Minibinder design against a VRR-NUC domain-containing protein

The target was a VRR-NUC domain-containing protein from the Terrabacteria group.

Target sequence: MCIYARIEKIGLLSILLSRKEYGMREKQIEQKLVQESRKSGGICPKFTSPGFAGMPDRLLLLPHGRMAFVELKAPGQKPRPLQAARHRLLRGLGFRVYVLDDEGQIEKIISEIGGDAL

Starting binder sequence: DKNEEMKERMARTMKRAARRMPPEKSRGYRELADLFEEEAKKNKSPEEAFARALEEFIRRHERRRRRRARQ

Here is the predicted structure of the unmutated complex.
């Protein structure tokens, strides 16, 4: 194995470890979203749409007829192009769609879709 | 059972969301809620019922868009 092959192998391992860490961070944000949804009296079902790739990961349903779609991402990650196209489609049809990449934003998102009705 | 209770809760919430919407947006919410209720009869899983409803909802939107593009 030459030096260039070793450097390339180290770079591939670093990329794979970064993907694993991004997956763990995304799952942490997802778990917090579900927890905060329940605290607000809501539900946050996960769904998979095999007929339409790129759909958001979750539906958020809160009391008093409040709903939004949520796409979960690791911190700093952006939606893939197909996901962004699906978000534009859903927003154009009148639905709220959030990209959630920071657990600190969860309370704000729940508040924005009207979870704080007085 | 838990699946039926969850489907009932989801349908109720989506119908209420439709009622909160201005008239120009409420059609989409109502249509999705109606499709979910139909899929909920066919599917035990609330998550699968919603996925099927959303797929059919988008297909209907695509068909309407294509008809308008031909005019």
């Amino acid at each position: 194995m030459c030096i260039y092959a070793r450097i390339e192998k180290i770079g591939l391992l670093s990329i794979l470890l970064s993907r694993k860490e991004y997956g763990m961070r995304e799952k942490q944000i997802e778990q917090k979203l579900v927890q905060e949804s329940r605290k607000s009296g809501g539900i946050c079902p996960k769904f998979t749409s095999p007929g339409f790739a790129g759909m958001p990961d979750r539906l958020l349903l809160l009391p008093h007829g409040r709903m939004a779609f949520v796409e979960l991402k690791a911190p700093g990650q952006k939606p893939r192009p197909l996901q962004a196209a699906r978000h534009r489609l859903l927003r154009g049809l009148g639905f709220r769609v959030y990209v959630l990449d920071d657990e600190g934003q969860i309370e704000k998102i729940i508040s924005e879709i009207g979870g704080d009705a007085l | 059972d838990k699946n039926e209770e969850m489907k009932e809760r989801m349908a109720r919430t989506m119908k209420r969301a439709a009622r909160r919407m201005p008239p120009e947006k409420s059609r989409g919410y109502r249509e999705l809620a109606d499709l979910f209720e139909e899929e909920a009869k066919k599917n035990k899983s609330p998550e699968e019922a919603f996925a099927r409803a959303l797929e059919e909802f988008i297909r209907r939107h695509e068909r309407r868009r294509r008809r308008r593009a031909r005019q």

All structures and effects on binding described here were a prediction model's estimates, and none was measured.

Step 1 was I58Y. Once it was introduced, the predicted interaction with the target weakened sharply from that of the starting design, which served as the first reference. I58, on the binder's third helix, had rested against the target's F52, M55 and L89. With tyrosine there, the model could not place the binder reliably, so no new contacts could be read. A large ring with a polar tip was probably more than this nonpolar patch could accommodate. The edit was dropped.

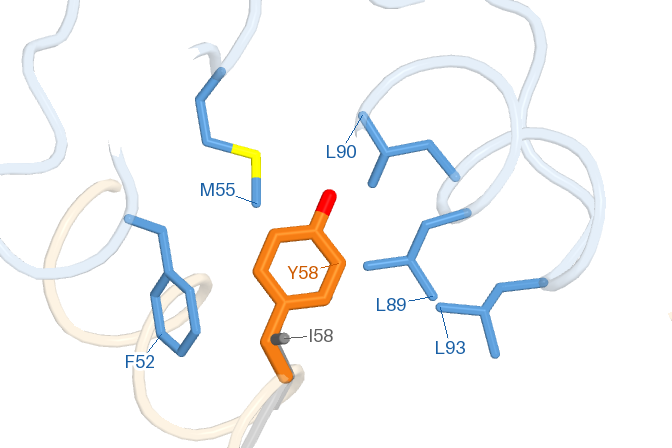
I58Y, laid onto the earlier design's pose, beside target F52, M55, L89, L90 and L93, with the old side chain in gray, the new one in orange and the target's residues in blue. Here and below, any dashes link polar atoms that lie close in one sampled model; only those that persist from model to model count as bonds in the text.

Step 2 was I58L. In its presence, predicted binding appeared enhanced. Leucine touched the same target residues as isoleucine, F52, M55 and L89, and elsewhere the binder's K25 came into contact with target G94. The two side chains match in size and hydrophobicity but branch at different points, so leucine may simply have fitted the patch better. Together with step 1, this suggested a site suited to a medium-sized aliphatic group. The I58L design became the reference.

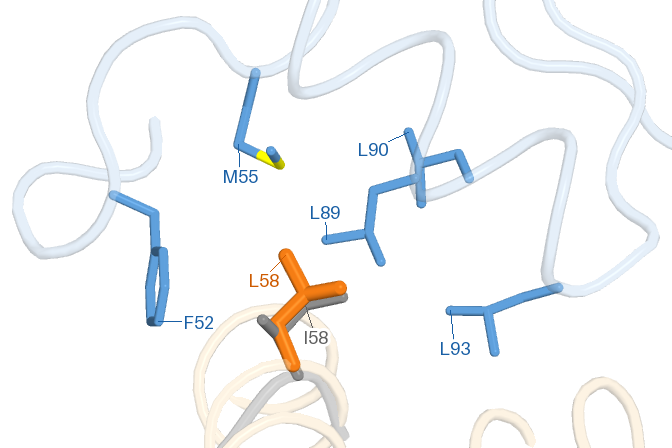
I58L with target F52, M55, L89, L90 and L93.

For F50Y, in step 3, the predicted outcome was a large loss of affinity. The binder's F50, also on the third helix, had sat among target F47, L59 and F69, and the variant had no dependable bound structure. Tyrosine differs only by a hydroxyl, which needs both room and a hydrogen-bond partner. This cluster of hydrophobic side chains probably offered neither. F50 was kept.

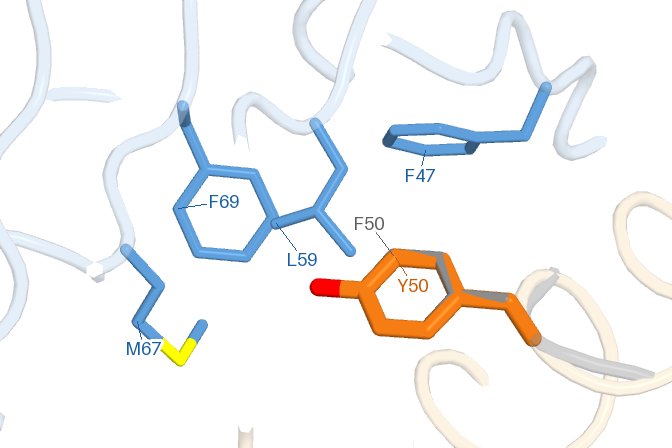
F50Y, laid onto the earlier design's pose, with target F47, L59, M67 and F69.

In step 4, the A17G edit reduced predicted affinity for the target. A17, on the binder's first helix, had touched target G65 and M67 and formed a backbone-to-backbone hydrogen bond with G65. Glycine kept the bond but lost the nonpolar contacts, and binder K25 and F57 also came away from target G94 and L93, respectively. The alanine methyl seemed to fill a small space usefully, and glycine's flexibility may also have loosened the helix. The reference was unchanged.

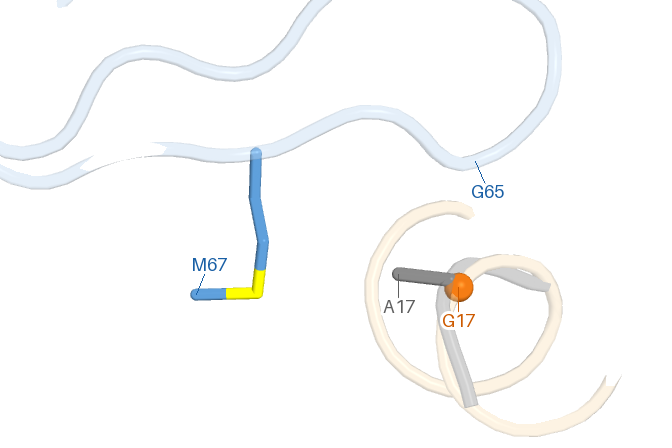
A17G with target G65 and M67.

Step 5 was L54T. With this edit in place, the modelled interaction weakened greatly. L54, on the binder's third helix, had reached target F47, M55 and F69, sharing hydrophobic neighbors with the binder's F50. The threonine variant could not be positioned on the target with any certainty. Threonine is shorter, partly polar and less comfortable in a helix, so it likely left a gap and put a hydroxyl in oily surroundings. L54 stayed.

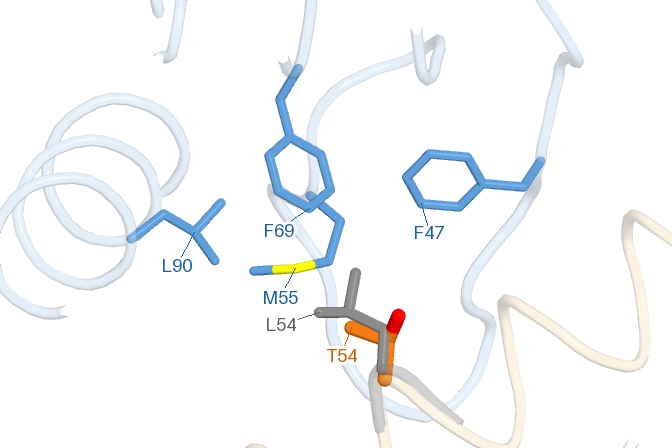
L54T, laid onto the earlier design's pose, with target F47, M55, F69 and L90.

With H61A, in step 6, predicted binding appeared essentially unaffected. H61, further along the binder's third helix, had leaned on target L93, whereas alanine touched target L89. Other contacts shifted too. Binder L58 traded target M55 for L90, binder E55 lost its hydrogen bond to the backbone of target G51 but met M55, and binder R20 gained a hydrogen bond to the backbone of target G65. These changes may have balanced out, and the histidine ring seemed dispensable. The edit was not carried forward.

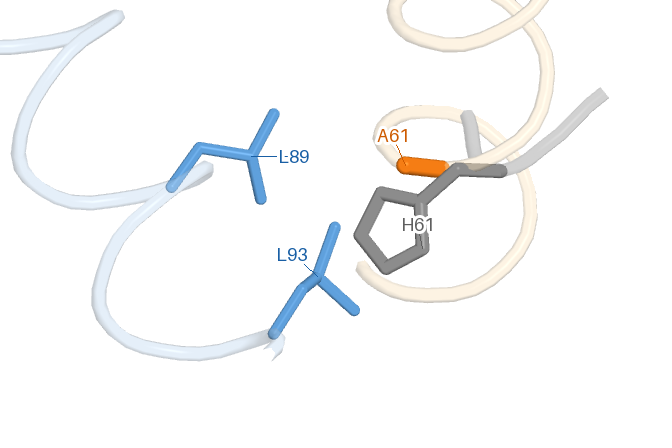
H61A with target L89 and L93.

Step 7 tested E47L, and the prediction was a steep drop in affinity. The binder's E47, on the third helix, had lain against target K46, while leucine touched target P45 instead. The first helix lost ground as well: R9 gave up its hydrogen bond to the backbone of target G41 and its contact with I43, and M10 parted from P45. Glutamate may have offered a favorable charge near the lysine, although no salt bridge was seen, and leucine may have disturbed the first helix's seating. E47 was retained.

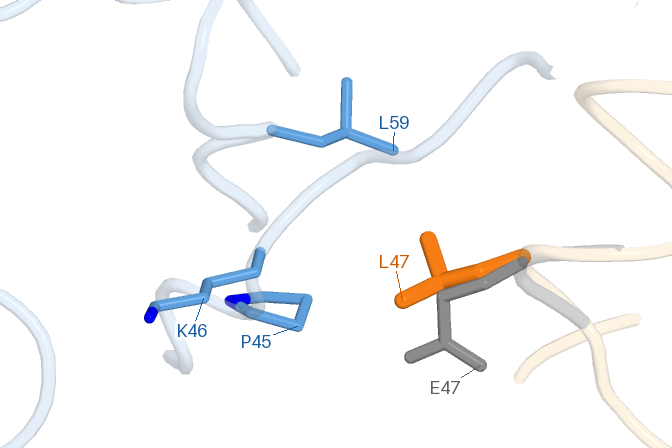
E47L, with the old binder laid onto the new pose, beside target P45, K46 and L59.

In step 8, A17S severely compromised predicted affinity. Like alanine, serine at this binder position touched target G65 and M67 and had a hydrogen bond to the G65 backbone. The contacts therefore did not explain the size of the effect. Burying a hydroxyl in a snug spot beside a methionine could have been costly, and serine, like glycine, favors helices less than alanine does. The edit was set aside.

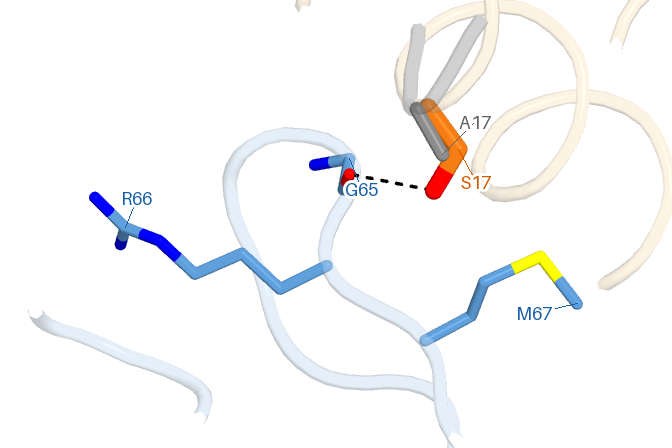
A17S with target G65, R66 and M67.

Step 9 was A17L. Once leucine was introduced, the computed interaction became far weaker. The model no longer settled on a trustworthy binding arrangement, leaving nothing to compare with alanine's contacts to target G65 and M67. The binder's backbone had been close enough here to bond directly to the target's, so leucine probably lacked room. With glycine, serine and leucine all faring worse, the position appeared to call for a side chain that was both small and nonpolar. A17 remained.

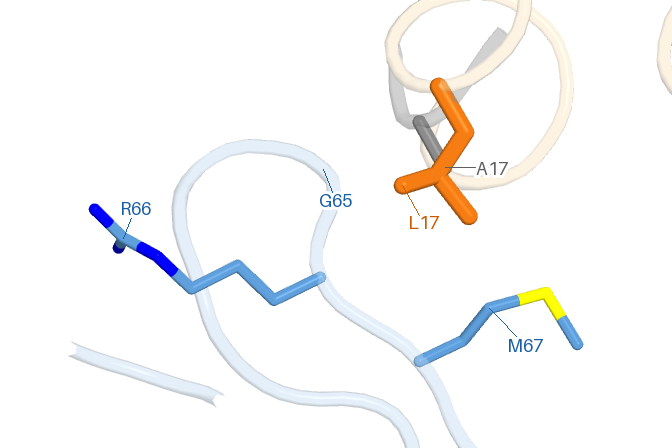
A17L with target G65, R66 and M67.

In the presence of T13N, in step 10, predicted binding appeared greatly diminished. T13, one turn before A17 on the binder's first helix, had touched target L61 and G65, and asparagine kept only G65. The losses spread along the helix, as R9 left target I43, M10 left P45 and A17 left M67. Threonine has a methyl group to set against a leucine, and the more polar asparagine does not, which may have unseated the whole stretch. The reference kept T13.

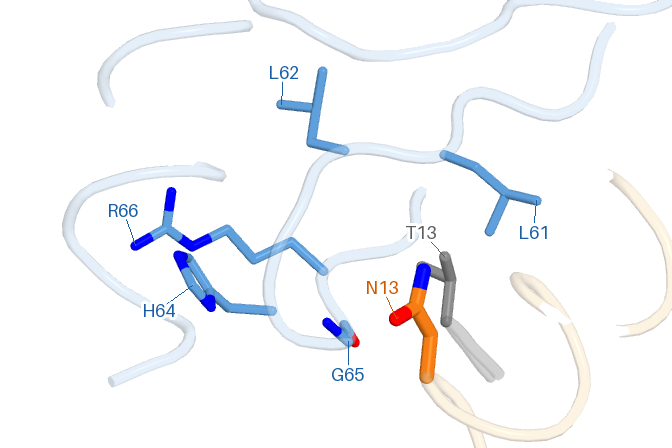
T13N with target L61, L62, H64, G65 and R66.

For Y29E, in step 11, the expected result was a major loss of affinity. Y29, on the binder's second helix, had covered target M67, G94 and F95 and hydrogen-bonded to the backbone of G94. The glutamate variant gave no credible docked position. Tyrosine had combined a broad ring for the nonpolar surface with a bond to the target's main chain. Glutamate presumably could replace neither well, and would have brought a charge up against methionine and phenylalanine. The edit was discarded.

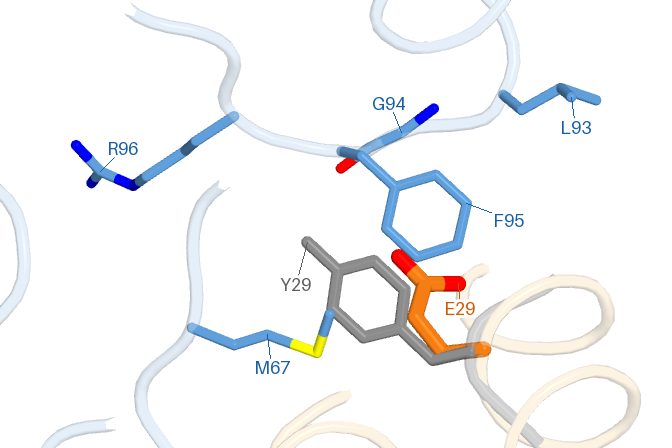
Y29E, laid onto the earlier design's pose, with target M67, L93, G94, F95 and R96.

In step 12, the R20E edit lowered predicted affinity. R20, on the binder's first helix, had rested on target G65, with its positive charge close to that of target R66. Reversing the charge might have been expected to help, but glutamate only grazed target H64 and R66, and the binder's R16 now touched G65. Arginine's contact with this loop may have been worth more than relief from the repulsion. R20 was kept.

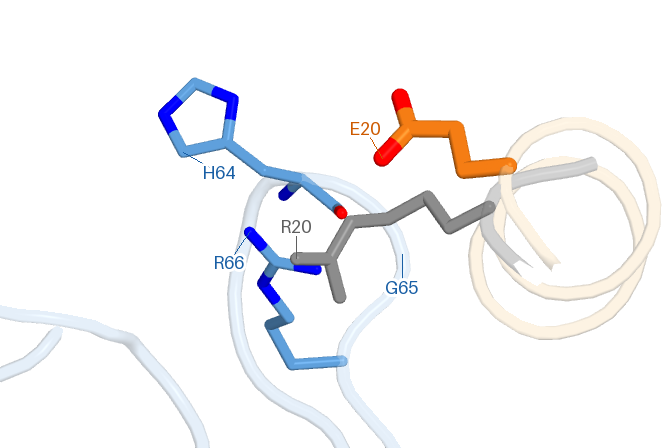
R20E with target H64, G65 and R66.

Step 13 was A51K. With lysine installed, the predicted interaction weakened markedly. The binder's A51, on the third helix, had touched target F47, whereas lysine lay against target T48. Binder E47 lost target K46, binder E55 lost its hydrogen bond to the backbone of target G51, and binder K25 lost target G94. A long, charged side chain probably kept the helix from lying as close to this target loop as alanine had allowed. The reference did not change.

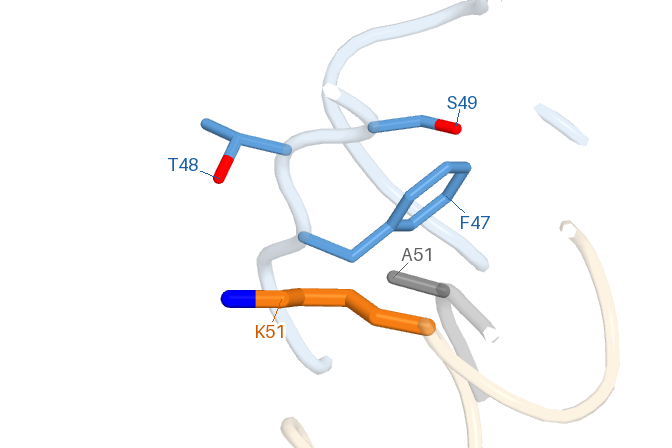
A51K with target F47, T48 and S49.

With R20K, in step 14, modelled binding appeared much reduced. Lysine hydrogen-bonded to the backbone of target H64 and was still near the like charge of R66, but it lacked arginine's contact with G65, and the binder's A17 lost target M67. Keeping the positive charge thus fared even worse than reversing it. Both replacements gave up the G65 contact, suggesting that arginine's length and flat end group mattered more than charge alone. R20 again stayed.

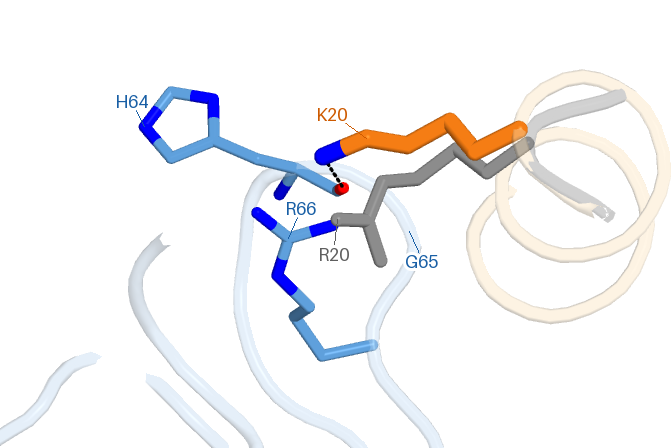
R20K with target H64, G65 and R66.

Step 15 tested M10Q, and the predicted outcome was a heavy loss of affinity. M10, on the binder's first helix, had nestled against target P45 and L61, and the variant's placement on the target was too uncertain to interpret. Glutamine is about as long as methionine but ends in a polar amide. The site therefore seemed to need hydrophobic character as well as reach. The edit was not adopted.

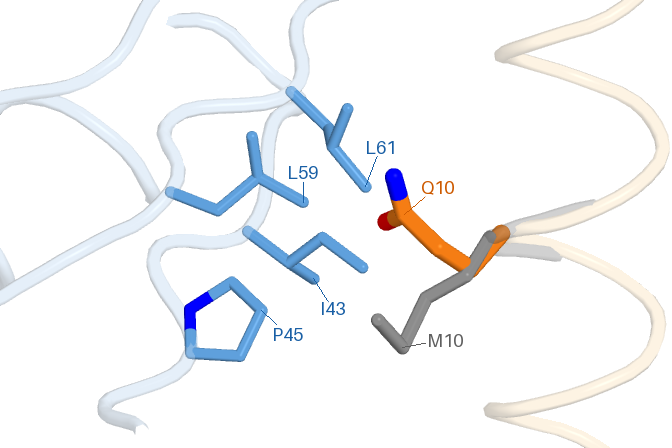
M10Q, laid onto the earlier design's pose, with target I43, P45, L59 and L61.

In step 16, the G28N edit boosted predicted affinity. G28, on the binder's second helix, had only brushed target F95. Asparagine formed a hydrogen bond to the backbone of target L93, right beside the bond from binder Y29 to target G94. The gain plausibly came from this extra anchor, added where there had been no side chain to lose, and replacing glycine may also have steadied the helix. This design became the reference.

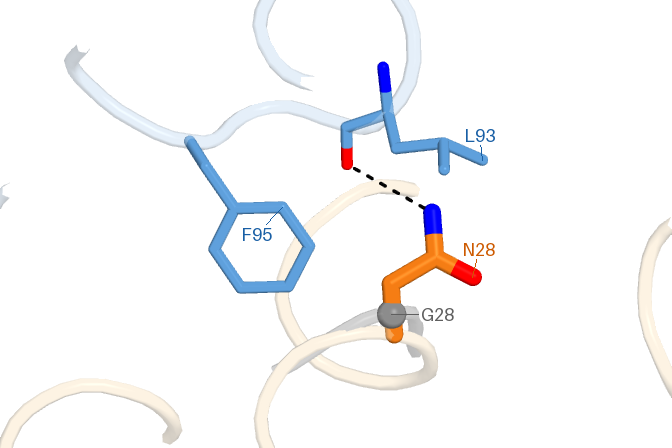
G28N with target L93 and F95.

The best design overall carried I58L and G28N. It was predicted to bind far better than the starting design, and its interface was modelled with confidence.

Final binder sequence: DKNEEMKERMARTMKRAARRMPPEKSRNYRELADLFEEEAKKNKSPEEAFARALEEFLRRHERRRRRRARQ

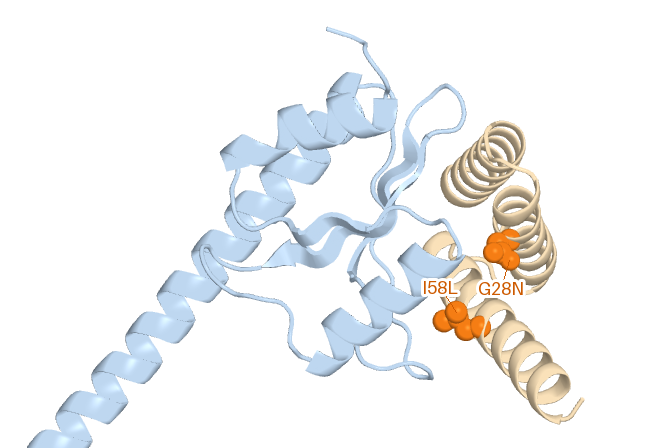
The whole final complex, with the target in pale blue, the binder in pale orange and the side chains that differ from the start as orange spheres.

The predictions favored a binder that covered the target's hydrophobic face with closely fitted nonpolar side chains. On the binder's third helix, that meant F50 and L54 against the patch around target F47 and F69, leucine at 58 against target F52 and M55, and a small A51 beside target F47. On the first helix, they favored M10 and T13 against target L61, and alanine at 17 where the two backbones met. On the second, they favored the aromatic Y29 over target M67 and F95.

Among the polar positions, the predictions favored binder N28 bonding to the backbone of target L93, E47 beside target K46, and R20 on target G65 despite the nearby R66. Binder position 61 tolerated alanine. The changes to avoid were added polarity at binder positions 10, 13, 17, 29, 50 and 54, extra bulk at 17, 51 and 58, removal of the methyl at 17, and swaps at 20 or 47 that gave up the existing contacts with the target's loops.